Engineer: Which surface does the binder cover? The target is a CENP-V/GFA domain-containing protein from Alphaproteobacteria, possibly just one domain of it: MTELHGECMCGAVTITATPARAALGACHCDMCRRWTSSAYVSFPVEPGYAALGPVKVYGSSDWAERAFCGTCGSVLWYRITLPGKMHGQTQMAAGLFENAGGNALKLELYIDKKPEGYAFAGERRQMTQAEVEAMYAPSDLGDSQ

The starting design is a 63-residue minibinder: RFTAEQIETLIARLRDQEEYPLAELVRAYYERPAEDDEQAQQLFAFAMGVLNEGDPDALWAYQ

Computed backbone of the complex, before any changes:
């Protein structure tokens, strides 16, 4: 994947990152809607991305932080902070990059939380909260079967 | 919604993979008084994504 260069609205934060996948996802959960006003549209990045400038972070859950520009408030990333295999896994805000880094929207999460009054055009995989829970469960997490 | 049995299975699987902080967090959230807490549901989805890290779409399940 090709390294991308992005910046916040005011230019004070600059980001250099390489996508881990050539795809965008959109999260419609309540927290992402309050954070971004709509959906958090993002792509996962390889470890070792760089951010320069006035980054501020909010510990938005016991396992993750949400970052924003301290000068202009631009949304920057969602990052796992809990120790473990996923520590440091980062979803970079697509809007920081020209043309969203050149990738198409492939997945929408928590579609059951999306306000009725808008939608992204086109067809793609969409998952409700219940579908996320069911799809990622190992086969033996059911009733001991 | 997860049953107590499903949560114990999830915790056991996380411990088998040495994900001890996450396993403890899952237990703490399941024991909270707010049964329909969206944060608890998101944590459980995150934990399942960790157990299935080979699925490409799991990278977005962390939100």
């Amino acid at each position: 994947m090709t390294e991308l260069h992005g910046e916040c609205m005011c230019g004070a934060v600059t980001i250099t990152a390489t996508p881990a996948r050539a795809a965008l996802g959109a999260c419609h959960c309540d927290m992402c809607r309050r954070w971004t006003s709509s959906a958090y549209v993002s792509f996962p990045v390889e470890p070792g991305y760089a951010a320069l400038g006035p980054v501020k972070v909010y510990g938005s859950s016991d396992w993750a932080e949400r970052a924003f520009c301290g000068t202009c408030g631009s949304v920057l990333w969602y990052r796992i902070t809990l120790p473990g295999k996923m520590h440091g896994q980062t979803q970079m805000a697509a809007g920081l990059f020209e043309n969203a880094g050149g990738n198409a929207l492939k997945l929408e999460l928590y579609i059951d939380k999306k306000p009725e009054g808008y939608a992204f055009a086109g067809e793609r995989r969409q998952m409700t909260q219940a579908e996320v829970e069911a799809m990622y469960a190992p086969s033996d997490l059911g009733d001991s079967q | 919604r997860f049953t107590a049995e499903q949560i114990e299975t999830l915790i056991a699987r996380l411990r088998d993979q040495e994900e001890y902080p996450l396993a403890e967090l899952v237990r703490a959230y399941y024991e909270r008084p707010a049964e329909d807490d969206e944060q608890a549901q998101q944590l459980f989805a995150f934990a399942m994504g960790v157990l299935n890290e080979g699925d490409p779409d799991a990278l977005w399940a962390y939100q």

Analyst: The binder's helices lie across the target's W63, its L82 to M86 loop and its helical stretch around Y136, while the binder's tail reaches the strands bearing Y78, Q91 and L109. Nothing is measured in a lab: both the structures and each verdict are computed predictions. Every design is compared with the baseline, the best one so far.

Engineer: How do E19->T and N52->F affect recognition of the target?

Analyst: Predicted recognition suffers badly. Binder E19 and N52 hydrogen bond to the target backbone at K85 and Y136. Threonine makes no lasting contact, and phenylalanine lies against Y136, D140 and S144 but cannot replace the bond. The pose shifts, and either loss could be responsible.

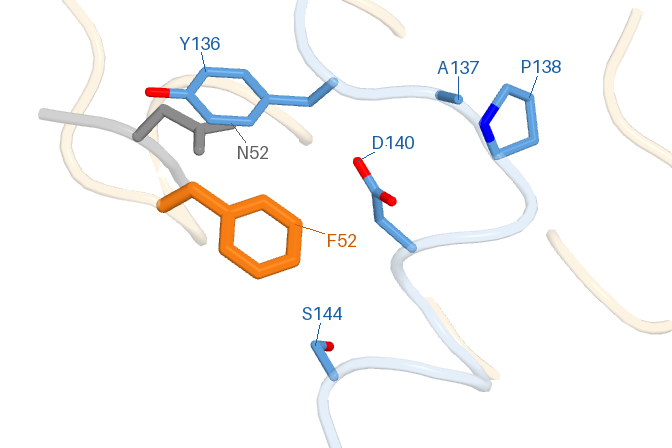
N52->F near target Y136, D140 and S144, with the old side chain gray, the new one orange and target residues blue. Each close-up shows one of several predicted models, with close polar atoms joined by dashes; the text follows the consensus of the predictions, so the two can differ.

Engineer: If the binder carries R13->F, L51->R and N52->L, does binding get stronger?

Analyst: No, it is predicted to weaken. Binder R13 loses its salt bridge to target D140, and L52 touches Y136 without asparagine's hydrogen bond. R51 newly reaches target P138, which apparently does not compensate.

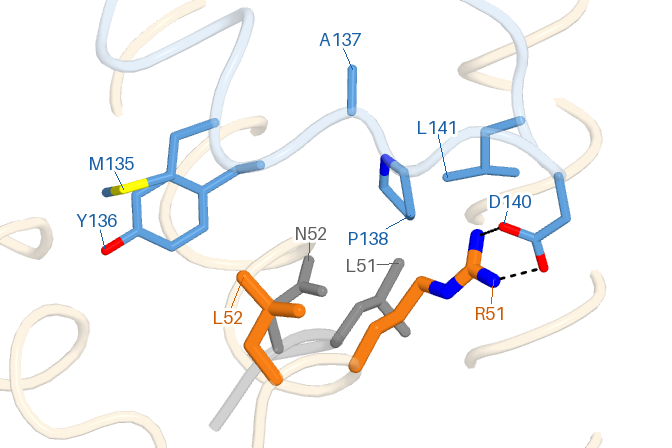
L51->R and N52->L beside target Y136, P138 and D140.

Engineer: Consider F2->W, T9->R and A45->L. Do they raise, lower or preserve binding?

Analyst: They raise predicted binding, and this design becomes the baseline. Binder position 2 moves from target E133 to P138 and L141. R9 keeps threonine's contact with L141 and adds a bond to its backbone. Leucine rests against target E133 and Y136, where alanine only grazed the surface. Larger side chains probably cover this stretch better, though the credit is shared.

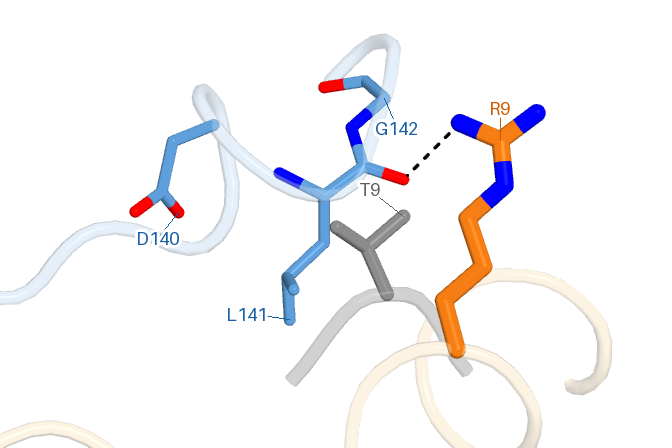
T9->R beside target D140, L141 and G142.

Engineer: What do Q41->N and W60->P do to recognition?

Analyst: It looks essentially the same in the prediction, so the baseline stays. Binder W60 contacts target G25 and L109 and hydrogen bonds to Q91, whereas proline sits by V132 and Y136. N41 gains a hydrogen bond to target E133, so gains may offset losses.

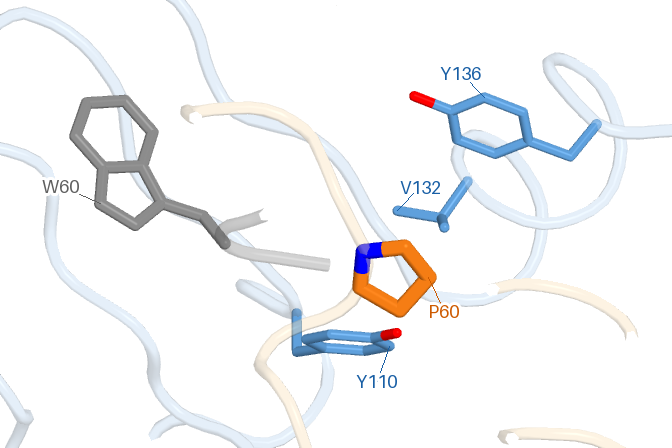
W60->P near target Y110, V132 and Y136, with the old binder overlaid on the new pose.

Engineer: Would R1->K, F46->V and W60->V strengthen binding?

Analyst: No, predicted binding weakens sharply. Binder position 1 has no stable contact either way, and V60 gives up tryptophan's contacts. F46 lies against target W63, I80 and M86, while valine only brushes W63. Since the previous design tolerates losing W60, I suspect the uncovered hydrophobic patch.

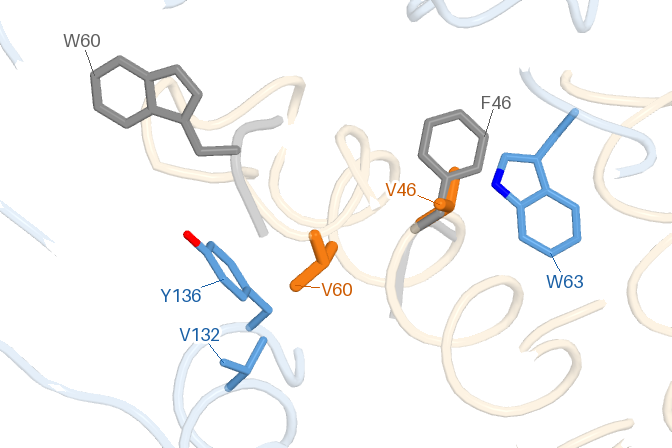
W60->V and F46->V with target W63, V132 and Y136, the old binder overlaid on the new pose.

Engineer: Do W60->M and Y62->F raise, lower or preserve binding?

Analyst: They preserve it in the model, and neither is kept. Methionine still reaches target G25 and Q91, without tryptophan's hydrogen bond. Binder Y62 is only loosely engaged in this baseline, so it may have little to lose, and phenylalanine finds target Y136 and the backbone of W63.

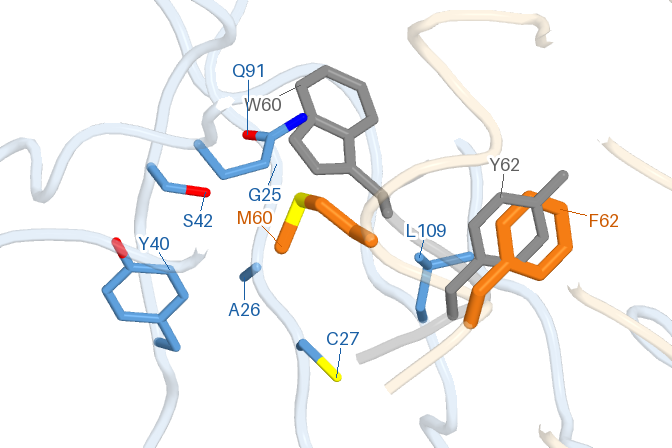
W60->M and Y62->F near target G25, C27, Q91 and L109.

Engineer: How does recognition respond to N52->K with W60->P?

Analyst: Predicted recognition improves, and both substitutions join the baseline. Binder N52 has only slight contact with target Y136 by now, whereas lysine lies along it and forms a salt bridge with D140. Proline only skims the strands that tryptophan contacted. The pose shifts, and binder L59 reaches target M127. Lysine is the likelier contributor, since proline appears earlier without a gain, but it is not isolated.

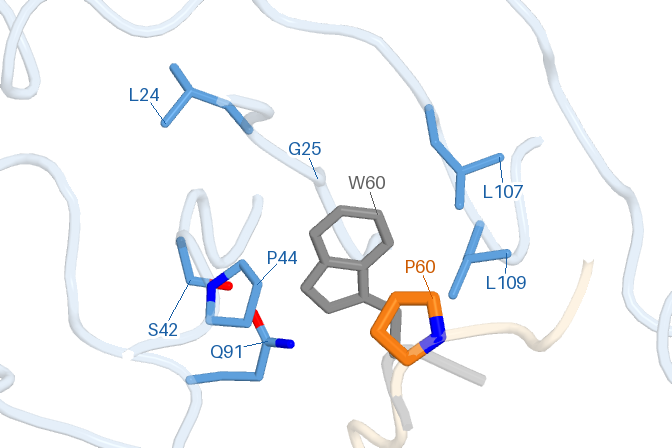
W60->P near target G25, Q91, L107 and L109.

Engineer: With R13->Q, L43->Y and L59->K, is binding stronger?

Analyst: No, it is predicted to be far weaker, and the binder cannot be placed reliably, so only the old contacts offer clues. Binder R13 holds target L141, L43 touches W63, and L59 nestles among L109, M127, V132, M135 and Y136. A charge in that greasy pocket is one plausible cause.

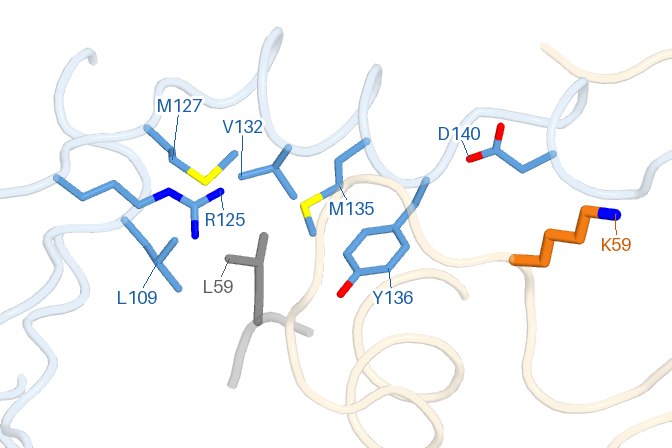
L59->K near target L109, M127, V132, M135 and Y136, overlaid on the baseline pose.

Engineer: Consider Q6->M, L25->Y and E38->F. Which way does binding go?

Analyst: They lower predicted binding substantially. Binder position 6 still touches target P138, and position 25 still touches D62 and L82. F38 even trades a like-charge approach to target D30 for contact with M31. The contacts do not explain this drop.

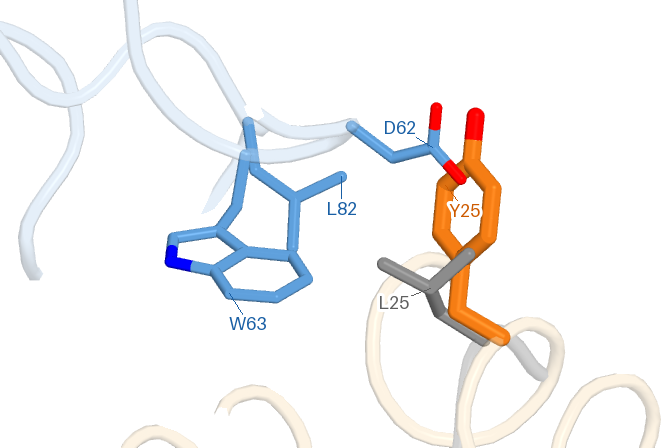
L25->Y beside target D62, W63 and L82.

Engineer: What is the effect of Q39->E and Q41->R on recognition?

Analyst: Computed recognition is about the same, so neither is kept. Both glutamines have little or no target contact. R41 forms a salt bridge with target E133, while E39 puts a negative charge near target D62. The two may cancel.

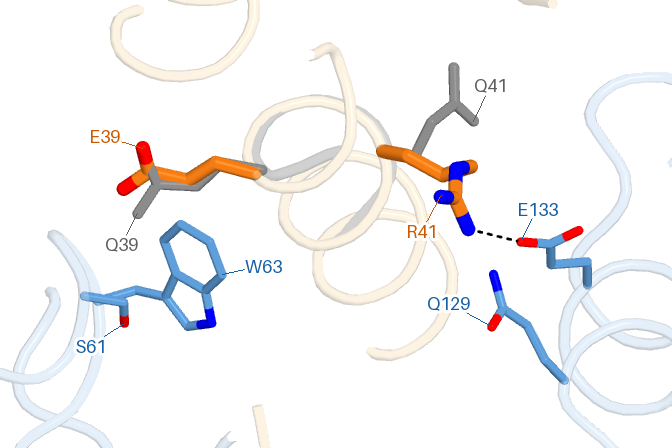
Q39->E and Q41->R near target S61, W63, Q129 and E133.

Engineer: Would a binder with L22->A and F46->A hold more tightly?

Analyst: No, predicted binding falls steeply, with no trustworthy placement. Binder L22 covers target L82, and F46 covers W63, I80 and M86. Alanines are probably too small for this hydrophobic surface, consistent with the earlier design containing V46.

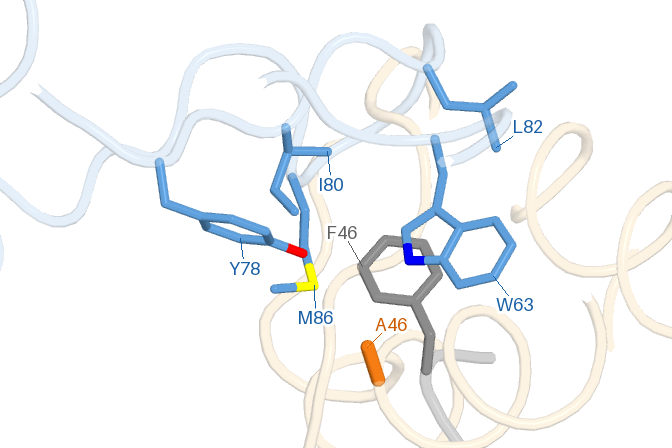
F46->A near target W63, I80, L82 and M86, overlaid on the baseline pose.

Engineer: Do R9->Q and V50->F raise, lower or preserve binding?

Analyst: They lower it in the prediction. Q9 still touches target L141 but lacks arginine's bond to the G142 backbone. F50 keeps valine's contacts with target K85 and M86 but not its backbone bond to K85. Binder R13 and Q17 also lose hydrogen bonds, suggesting both regions loosen.

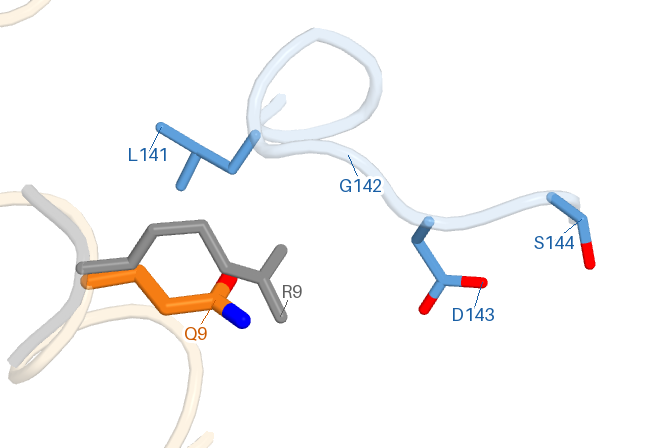
R9->Q beside target L141, G142 and D143.

Engineer: How do K52->S and Q63->M change recognition?

Analyst: Predicted recognition suffers. Serine still touches target Y136 but cannot pair with D140. Binder Q63 contacts target C29 and makes a backbone hydrogen bond with Y78, while methionine only grazes R66 and Y78. Either loss could matter.

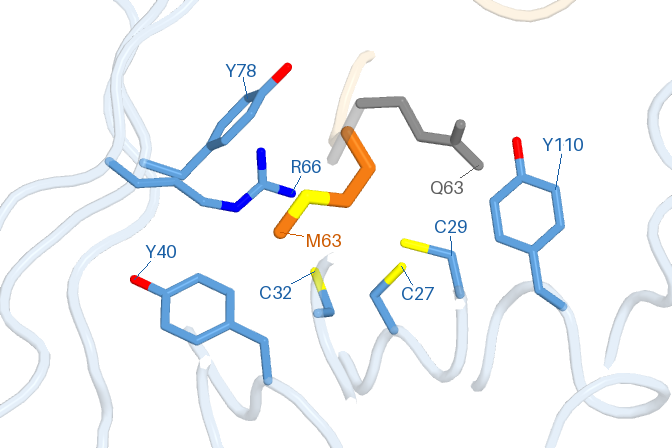
Q63->M near target C29, R66 and Y78.

Engineer: If the binder carries M48->E and K52->L, does binding strengthen?

Analyst: No, it is expected to weaken greatly. Binder M48 spans target Y136, D140 and L141, and K52 pairs with D140, but both replacements touch only Y136. Binder R9, L10 and R13 lose interactions with L141 too. Removing a positive charge and adding a negative one near D140 plausibly dislodges that segment.

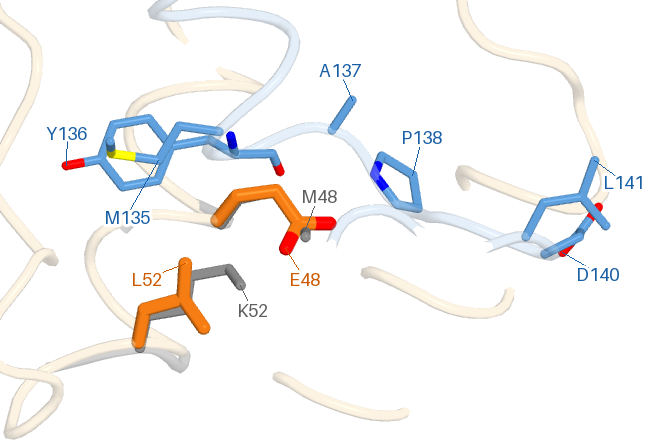
M48->E and K52->L beside target Y136, D140 and L141.

Engineer: Consider R32->Y and Q63->L. What happens to binding?

Analyst: They lower predicted binding severely, leaving the binder's position uncertain. Binder R32 has no lasting target contact, whereas Q63 engages target C29 and Y78. This echoes the design with M63, so a hydrophobic last residue may fit poorly, though an effect of Y32 on the fold is possible.

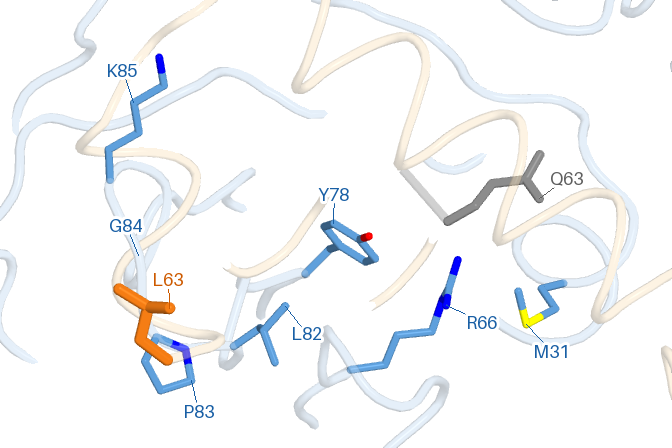
Q63->L with target M31, R66, Y78 and L82, overlaid on the baseline pose.

Engineer: What do E24->R, G49->A and Y62->F mean for recognition?

Analyst: It looks essentially unchanged in the model, and the baseline stays. Binder position 24 remains out of contact, and A49 firms up glycine's faint contact with target Y136. Binder Y62 now sits among target C27, Y40, Q91 and L109, hydrogen bonding to S42 and Q91. Phenylalanine loses those bonds but stays against Q91 and L109, so the hydroxyl seems dispensable here.

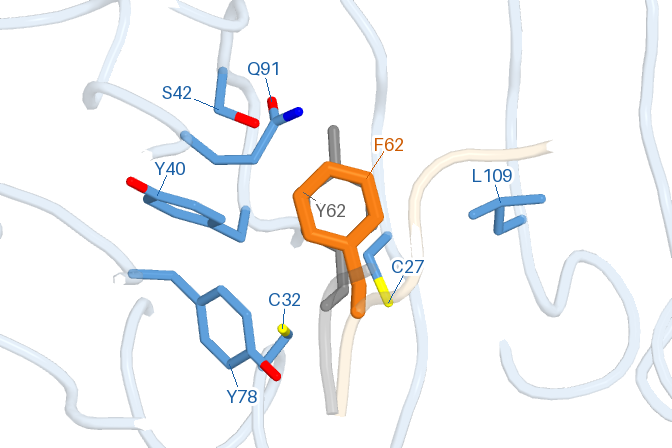
Y62->F near target C27, Y40, S42, Q91 and L109.

Engineer: Would L43->V with Y62->F give stronger binding?

Analyst: No, the prediction is weaker. V43 still touches target W63, but F62 leaves tyrosine's site for target Y136 and a backbone bond with Y78. Since F62 is tolerated elsewhere, the shorter valine is suspect, although the moved tail could contribute.

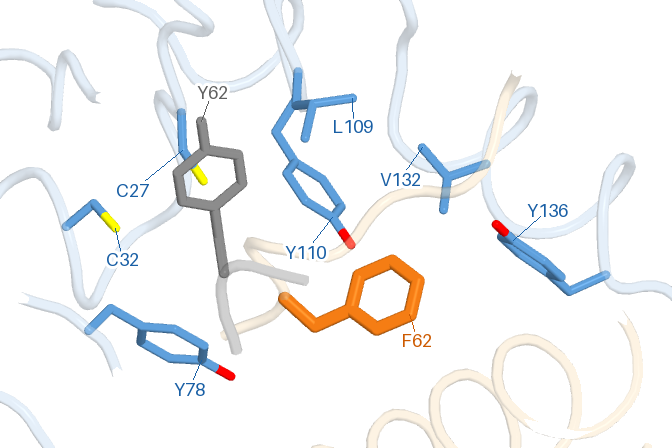
Y62->F near target C27, Y78, L109 and Y136.

Engineer: Do P21->A, Q39->E and A58->V raise, lower or preserve binding?

Analyst: They preserve predicted binding, and none is kept. A21 retains proline's contacts with target L82 and P83, and E39 touches W63 but again nears the acidic D62. Unlike alanine, V58 enters the target's hydrophobic pocket, while binder L59 loses M127. That looks more like an exchange than an addition.

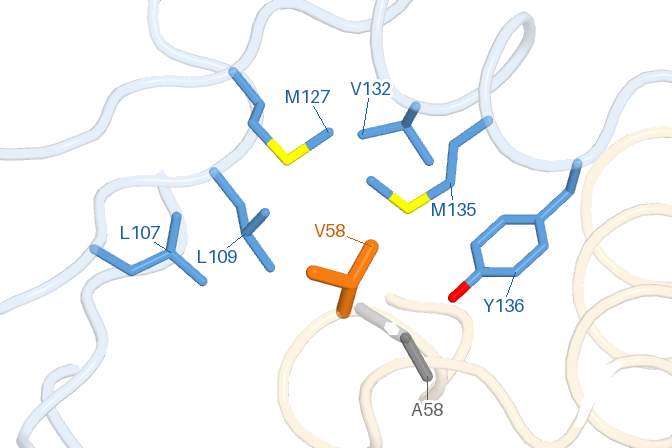
A58->V near target L109, M127, V132, M135 and Y136, with the old binder overlaid on the new pose.

Engineer: How do R9->T, L43->M and P60->F affect recognition?

Analyst: Predicted recognition suffers. T9 touches target L141 without arginine's bond to G142, and M43 stays against W63. F60 only brushes target Y78, while binder L59 loses M127, M135 and its backbone bond to Y136. Proline may help seat that leucine, but these effects cannot be separated.

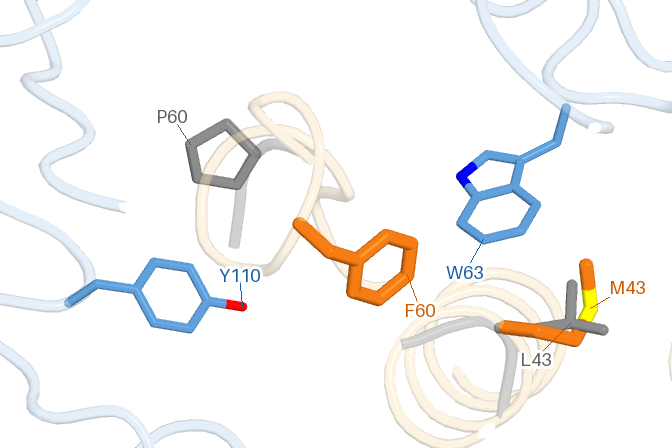
P60->F and L43->M with target W63 and Y110, the old binder overlaid on the new pose.

Engineer: Which design is best overall?

Analyst: The one carrying F2->W, T9->R, A45->L, N52->K and W60->P. It is predicted to bind better than the start, with a confidently modelled interface: RWTAEQIERLIARLRDQEEYPLAELVRAYYERPAEDDEQAQQLFLFAMGVLKEGDPDALPAYQ

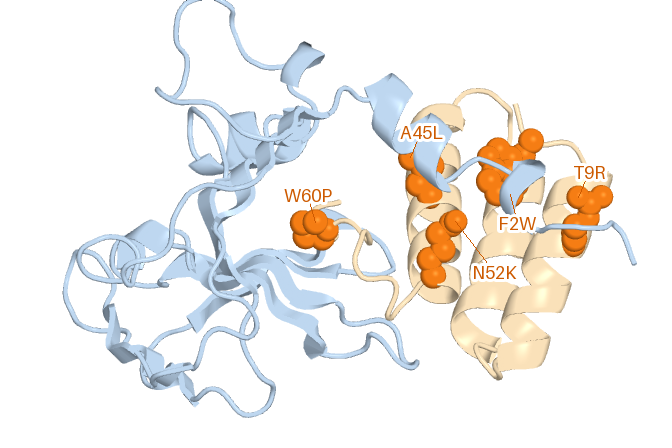
The final complex, with the target pale blue, the binder pale orange and side chains that differ from the start as orange spheres.

Engineer: So what does this target want from a binder?

Analyst: The predictions favor hydrophobic cover in two places. Binder F46, L22 and L43 cover the target's W63, I80, L82 and M86, with V50 and E19 holding the neighboring K85 loop. Binder L59 fills the pocket between target L109, M127, V132, M135 and Y136.

Along the target's E133 to G142 stretch, they favor bulky nonpolar W2, L45 and M48 together with long positive side chains: R9 and R13 for backbone hydrogen bonds, and K52 for D140. In the tail they favor an aromatic at 62 and glutamine at 63, while 60 tolerates proline in place of tryptophan.

The predictions disfavor designs that shrink 22 and 46, charge 59, put an acid at 48, give up the positive charges at 9, 13 and 52, or make 63 hydrophobic. Every design changes several residues together, so each preference remains an inference.